Side-chain replacements in a nanobody against MazF

The target is the Streptomycetaceae toxin MazF, with this sequence: MTPLARGQVWRVQLATKTRAVVIVESDAALEALPGTAVCMMIDETEGAPDTVVTIPLAHPVRGAAVAVDLTALTDKRLRVGEFLGTVDAETMDRISAALRVTLDLT

The starting nanobody, numbered sequentially along its chain like the target, is: EVQLVESGGGLVQPGGSLTLSCAASGFTGVFFVMAWYRQAPGKKRELVAGINSSGRTLYMDSVKGRFTISRDNAKNSVYLQMNSLRAEDTAVYYCAALPRGRLRRGDLEIYWGQGTLVTVSS

The two are predicted to dock like this:
Amino acid sequence: MTPLARGQVWRVQLATKTRAVVIVESDAALEALPGTAVCMMIDETEGAPDTVVTIPLAHPVRGAAVAVDLTALTDKRLRVGEFLGTVDAETMDRISAALRVTLDLT
Amino acid sequence: EVQLVESGGGLVQPGGSLTLSCAASGFTGVFFVMAWYRQAPGKKRELVAGINSSGRTLYMDSVKGRFTISRDNAKNSVYLQMNSLRAEDTAVYYCAALPRGRLRRGDLEIYWGQGTLVTVSS
């Protein structure tokens, strides 16, 4: 069983529909605090805007990661879903910059 | 009604500098984020830089080290200092403002200015 890691994209069942999410929690925190992962929602609709708080994605899914749309998901909910792949390092750097702006971090 | 008005565009030689300004009117409070976008002929509009109400910034890689975004919350204004300008920086530059940062995707509001033309040519 592959450990959860920052940058992984999973398709998960939420209340009324499946959604793609990207794990944004650090690898150290995932290891130290198992059971949940902080995720960013991915908007897969056509024409999602490229803004300071929305980061365009081409892989592993086409869409936009939405930095204002964070949620904690259980390990069980992620693992009964579908692993779709991992976001590249350059795009994760953009996600990190958007989080700093969204959450007012240094 | 919220209005954003850009100024400071013009013709400049490669290696030159310009300062763009954008003033917002018709909004009470402080915008969550203000940003600059640009659109070159035949291209889609792209983010250049953004800044939150506390001064945290984000820059696209194409402009890092050359452009500086800043804002004045009391005036509801945002600025873009553009240095070391290149021909590829030629575009209409747009000011944008996001009034709030709700976590629900469908509630993102974006106000746009009318744009100011920057031409970098020898």

All structures and effects described here are predictions from a structural model, and none has been checked by experiment.

The first variant changes the binder's glycine 101 to serine and isoleucine 110 to leucine, both in CDR3. Set against the starting design, its predicted binding is superior. Ile110 only grazes the target's Thr51, whereas Leu110 rests against it. Gly101 brushes the target's Val68, and Ser101 has no lasting contact. The fit at Thr51 is a plausible source of the gain, though the two effects are not separated. Both replacements are kept, and this variant becomes the incumbent, the best design so far and the base for further changes.

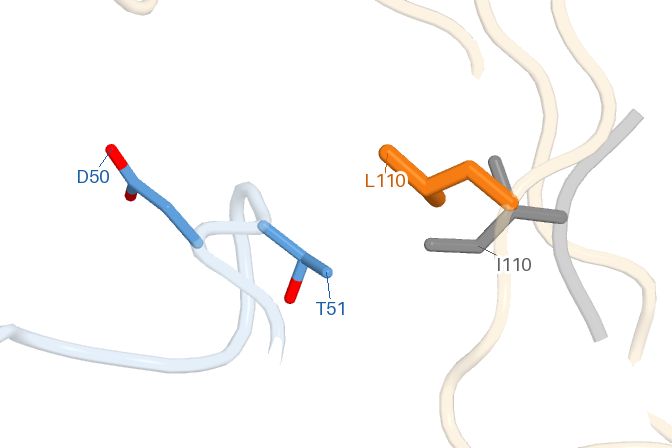
Isoleucine 110 to leucine near Asp50 and Thr51, with the old side chain gray, the new one orange and the target's residues blue. Dashes in these pictures mark polar contacts in a single prediction; the text counts only contacts that most of the models share.

The next variant changes glycine 50 to valine in CDR2. Predicted affinity goes down sharply. Gly50 lies just within reach of the target's Val52, and with valine there the model finds no reliable bound arrangement. The site probably has too little room for a branched side chain.

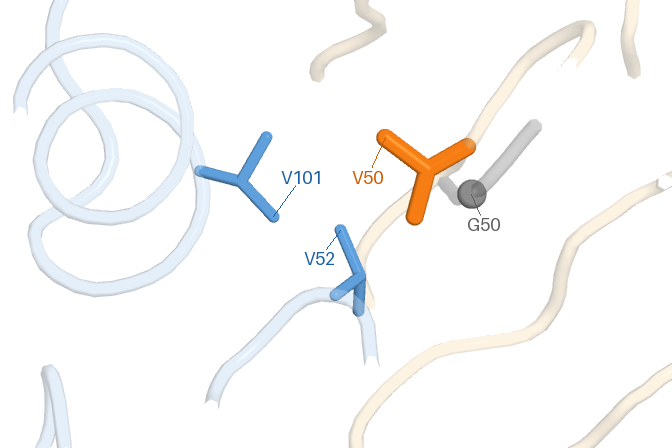
Glycine 50 to valine, near the target's Val52 and Val101.

Applied to the binder's CDR2, arginine 56 to threonine is predicted to be detrimental to binding. Arg56 lies against the target's Asp104, forms a salt bridge with it and hydrogen bonds to the backbone of Leu105. Thr56 hydrogen bonds to Asp104 and touches the target's Val101, while the binder's Phe32 and Leu103 come away from the target's Val68. Threonine seems to offer too little in return for arginine's reach and charge.

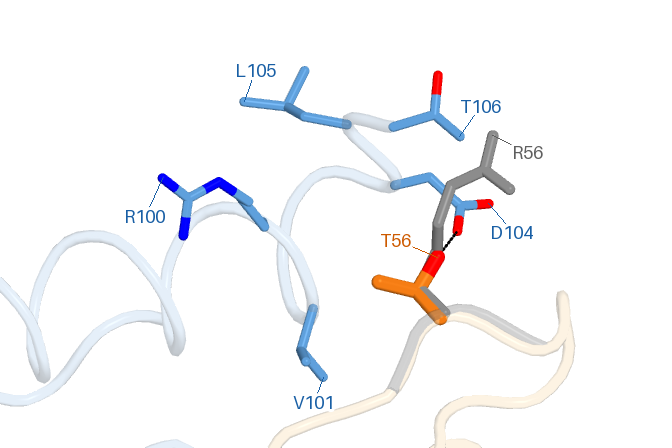
Arginine 56 to threonine, near the target's Val101, Asp104 and Leu105.

One would expect the variant with serine 54 to tyrosine and arginine 56 to tyrosine to bind far more weakly than the incumbent. Both original residues make polar contacts with the target's Asp104, and the variant cannot be placed on the target with confidence. Two large rings may crowd this loop, but the pair does not show which matters more.

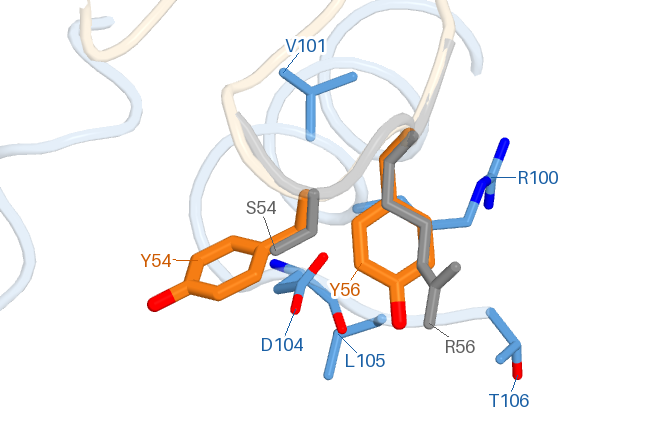
Serine 54 and arginine 56 both to tyrosine, laid onto the incumbent's pose near the target's Asp104 and Leu105.

In this binder, serine 54 to tyrosine with arginine 56 to histidine greatly reduces predicted binding. No dependable complex emerges. Histidine is shorter than arginine and mostly uncharged, so it is unlikely to preserve the salt bridge to the target's Asp104, just as the hydrogen bond from Ser54 is also removed.

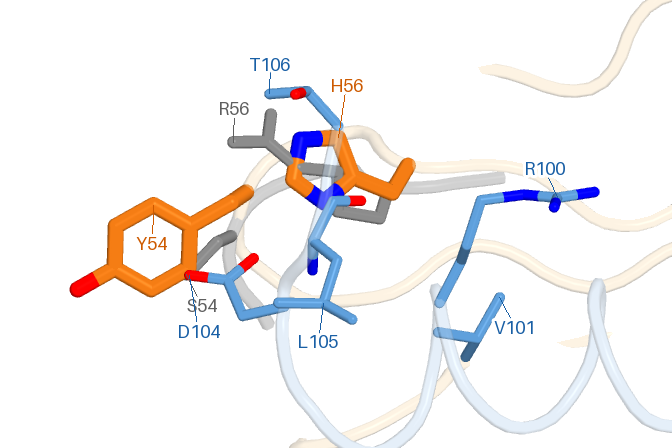
Serine 54 to tyrosine and arginine 56 to histidine, near the target's Asp104 and Leu105.

A variant with glycine 50 to tyrosine and leucine 110 to tyrosine is set against the incumbent, and its computed binding is far inferior. The original residues face the target's Val52 and Thr51 respectively, and the new contacts cannot be resolved. Crowding at position 50 would agree with the valine result, although Tyr110 may contribute.

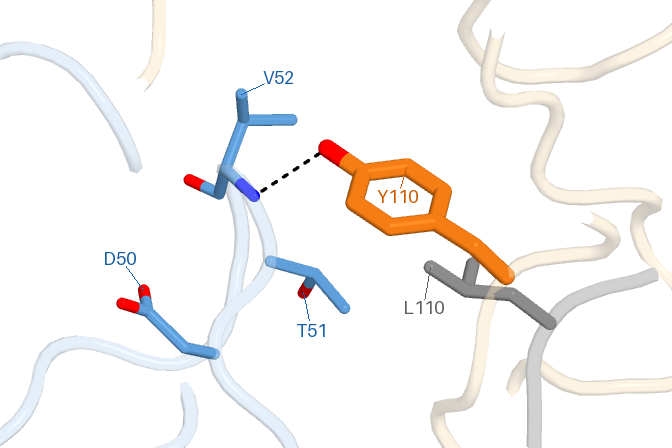
Leucine 110 to tyrosine, near the target's Asp50, Thr51 and Val52.

For the variant with asparagine 52 to serine and leucine 103 to tyrosine, predicted affinity stays about the same. Ser52 still touches the target's Val101 but lacks asparagine's hydrogen bonds to that residue's backbone and to Asp104. Tyr103 trades leucine's contact with the target's Val68 for Thr54, Val66 and a hydrogen bond to Asp43. Elsewhere, binder Gly106 and Leu108 pick up target Asp43 and Pro49, binder Tyr37 and Leu110 lose contacts, and binder Arg105 nears the target's similarly charged Lys17. Gains and losses may cancel, and the incumbent stays.

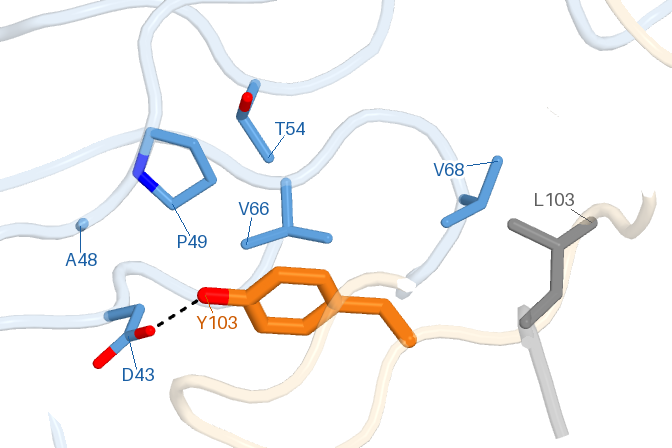
Leucine 103 to tyrosine, near the target's Asp43, Thr54, Val66 and Val68.

Applied together to the binder, glycine 50 to aspartate and leucine 103 to phenylalanine are predicted to be highly detrimental to binding. There is no trustworthy structure to show whether Phe103 keeps leucine's contact with the target's Val68. Aspartate would put bulk and charge beside the target's nonpolar Val52, a likely cost that this pair does not isolate.

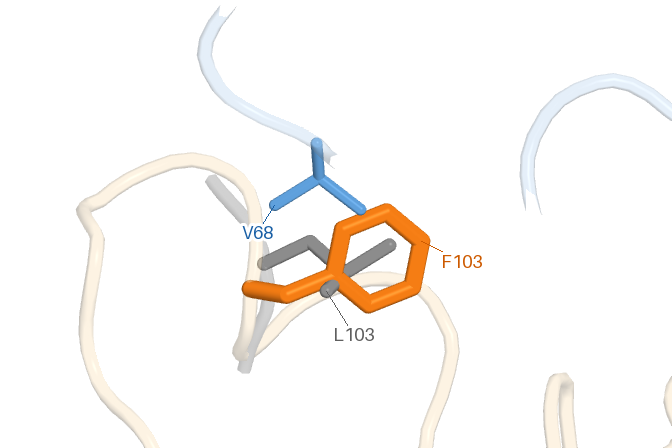
Leucine 103 to phenylalanine, laid onto the incumbent's pose near the target's Val68.

With alanine 35 to leucine and asparagine 52 to phenylalanine, one would expect the nanobody to bind much more weakly than the incumbent. Ala35, in CDR1, skims the target's Val52, while Asn52 hydrogen bonds to the target's Val101 and Asp104. The variant has no convincing placement, perhaps because one or both larger side chains overfill their space.

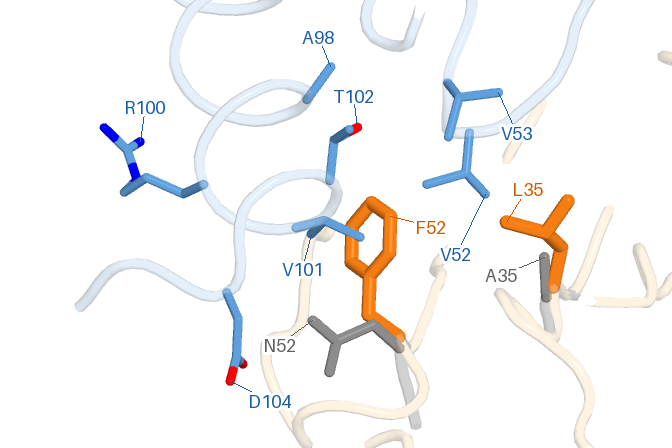
Alanine 35 to leucine and asparagine 52 to phenylalanine, laid onto the incumbent's pose near the target's Val52, Val101 and Asp104.

In this binder, serine 54 to tyrosine alone reduces predicted binding. The hydrogen bond to the target's Asp104 gives way to simple packing, probably a poor exchange for a carboxylate. Binder Tyr37 also gains contact with target Thr51, and binder Phe32 leaves target Val68. The drop is smaller than in either double variant containing Tyr54, suggesting that tyrosine and histidine at position 56 add to the damage there.

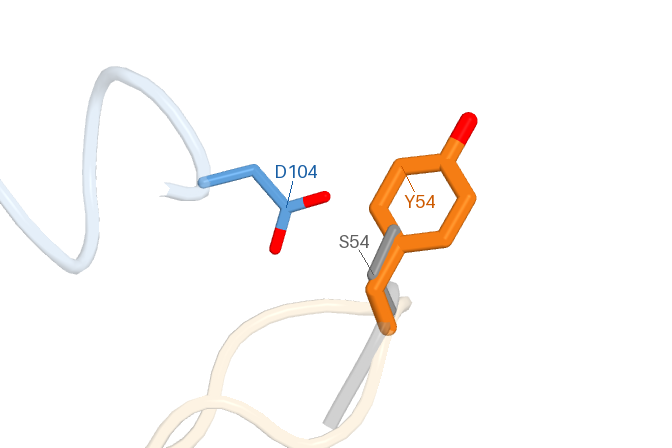
Serine 54 to tyrosine, near the target's Asp104.

The phenylalanine 32 to isoleucine variant is compared with the incumbent, and its modelled binding is far inferior. Phe32, in CDR1, sits against the target's Val68 and Thr102, and with isoleucine the position of the nanobody becomes uncertain. A shorter, branched side chain apparently cannot fill the space of the flat ring, despite being hydrophobic.

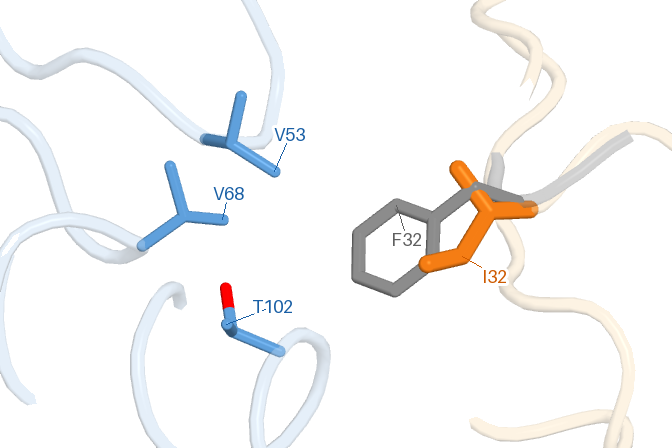
Phenylalanine 32 to isoleucine, near the target's Val53, Val68 and Thr102.

Predicted affinity for the variant with phenylalanine 32 to leucine and threonine 57 to proline goes down steeply. No reliable complex is available to inspect. Losing the ring again may be enough. Thr57 has only marginal contact with the target's Val101, but proline could also distort the CDR2 backbone.

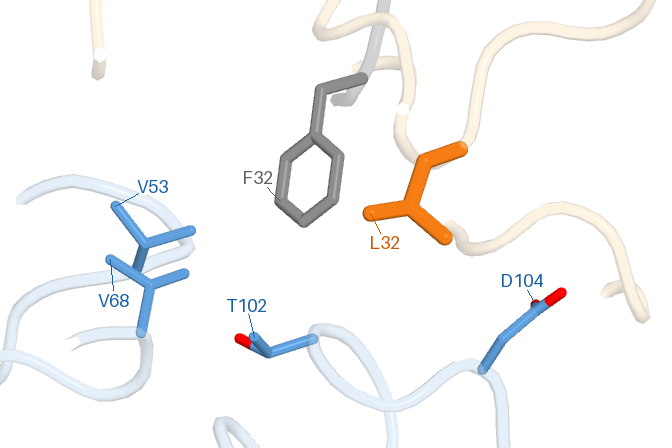
Phenylalanine 32 to leucine, near the target's Val53, Val68 and Thr102.

Applied to this binder, threonine 57 to serine is predicted to be roughly neutral for binding. Either residue only brushes the target's Val101, so threonine's methyl group seems dispensable. Binder Phe32 loses its contact with target Val68 at no clear cost, which suggests that this contact alone does not explain the ring's importance. The incumbent keeps Thr57.

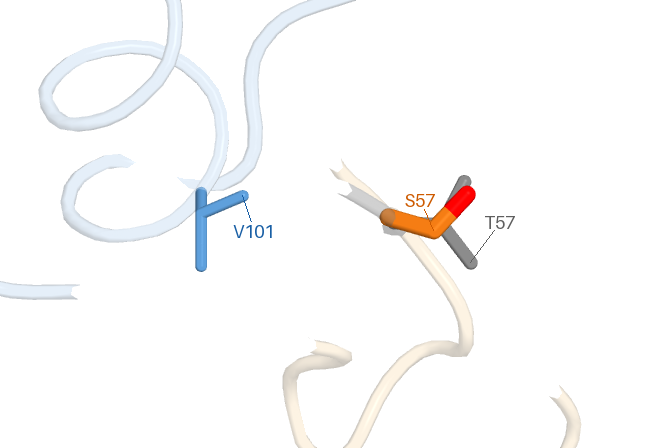
Threonine 57 to serine, near the target's Val101.

One would expect the arginine 56 to isoleucine variant to bind more tightly than the incumbent. Arginine's salt bridge and backbone hydrogen bond disappear, but Ile56 nestles among the target's Arg100, Val101, Asp104, Leu105 and Thr106. Broad nonpolar packing appears to outweigh the polar losses, which the smaller, more polar threonine does not manage. Binder Phe32 and Leu103 leave target Val68 in both variants, so that shift does not explain the difference. Ile56 is carried forward in the new incumbent.

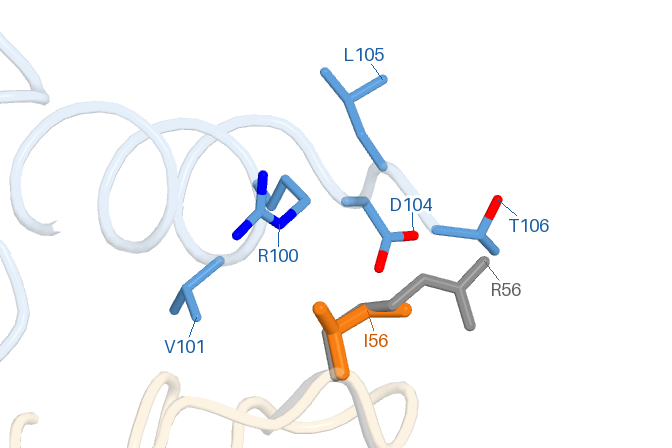
Arginine 56 to isoleucine, near the target's Arg100, Val101, Asp104, Leu105 and Thr106.

In this binder, leucine 58 to methionine with leucine 110 to glutamine boosts predicted binding. Met58 keeps leucine's contacts with Ala97 and Val101 on the target's helix and also reaches its loop residue Val52. Gln110 lies against the target's Thr51 as leucine does, and binder Asn52 gains packing against Val101. The longer, flexible methionine may help by spanning helix and loop, though neither replacement is tested alone. Both pass into the new incumbent.

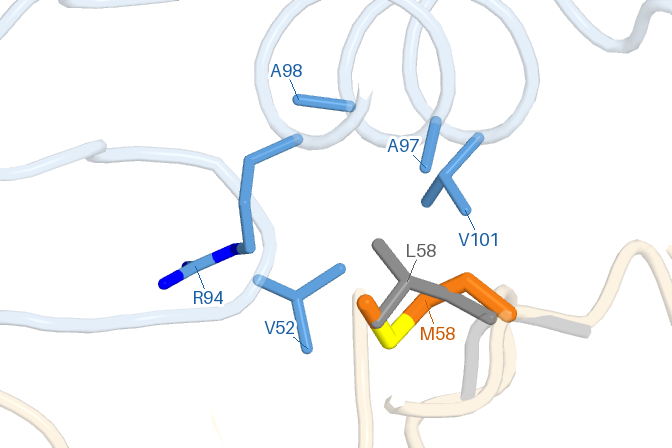
Leucine 58 to methionine, near the target's Val52, Ala97 and Val101.

A variant with valine 33 to isoleucine and asparagine 52 to glycine is set against the incumbent, and its predicted binding is essentially indistinguishable. Val33 touches the target's Val52, and Ile33 extends this to Val53 and Val101. Gly52 gives up the hydrogen bonds to the target's Val101 and Asp104 and keeps only faint contact. Extra packing may offset the lost bonds. Neither replacement is kept.

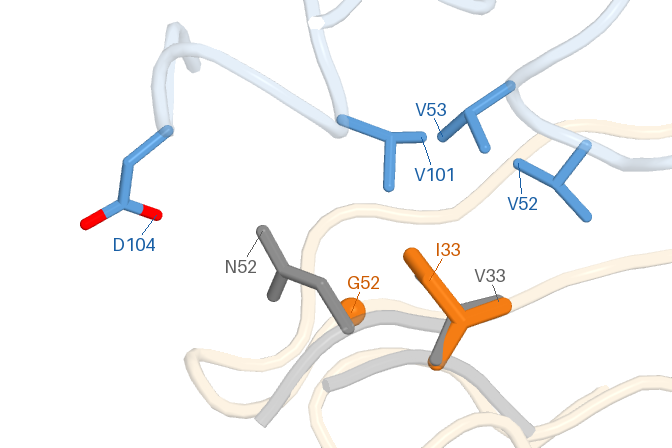
Valine 33 to isoleucine and asparagine 52 to glycine, near the target's Val52, Val53, Val101 and Asp104.

For the variant with asparagine 52 to tyrosine and isoleucine 56 to glutamine, predicted affinity falls sharply. Both original residues engage the target's Val101 and Asp104, and the model cannot settle on a complex for the variant. A ring at position 52 may be too large, as suspected for phenylalanine, and glutamine may forfeit isoleucine's nonpolar packing. Their separate effects are unknown, and the incumbent stands.

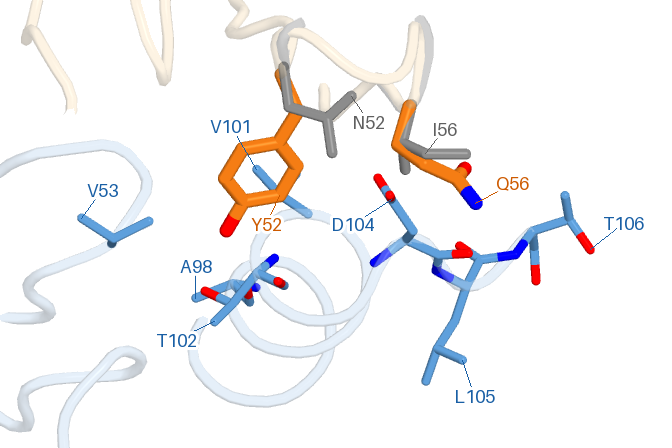
Asparagine 52 to tyrosine and isoleucine 56 to glutamine, laid onto the incumbent's pose near the target's Val101 and Asp104.

The best design overall carries Ile56, Met58, Ser101 and Gln110. Its interface is modelled with confidence, and it is predicted to bind far better than the start. Its sequence is: EVQLVESGGGLVQPGGSLTLSCAASGFTGVFFVMAWYRQAPGKKRELVAGINSSGITMYMDSVKGRFTISRDNAKNSVYLQMNSLRAEDTAVYYCAALPRSRLRRGDLEQYWGQGTLVTVSS

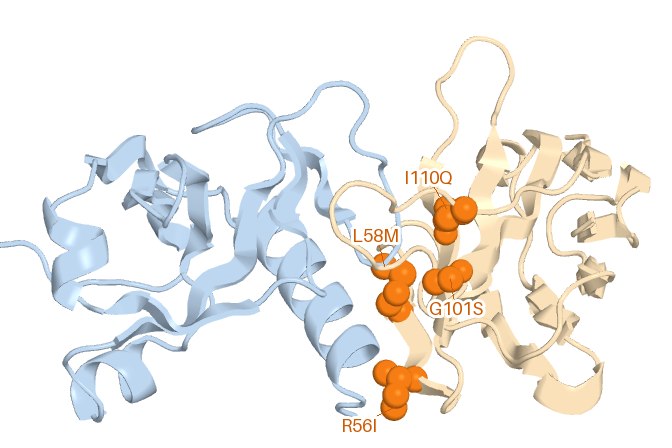
The whole final complex, with the target pale blue, the binder pale orange and the side chains that differ from the start as orange spheres.

The predictions favor a binder that covers the target's Val52, Ala97 and Val101 with nonpolar side chains while offering hydrogen bonds to Asp104. The binder's CDR2 does much of this, with isoleucine at 56, methionine at 58 (favored together with Gln110) and compact hydrogen bond donors at 52 and 54. Around them, binder Val33 and Leu47 cover target Val52, while binder Phe32, Leu103 and Leu108 meet target Val68. Binder Tyr37 hydrogen bonds to the backbone of target Asp50, and binder Met60 and Gln110 rest on target Arg94 and Thr51 respectively.

The predictions also favor keeping glycine at binder position 50 and the aromatic ring at 32. They argue against threonine at 56, tyrosine at 54 and, on the evidence of paired replacements only, rings at 52 or 56. Smaller residues at 52 are tolerated alongside other changes, and a salt bridge to the target's Asp104 appears unnecessary when a hydrophobic side chain fits that loop closely.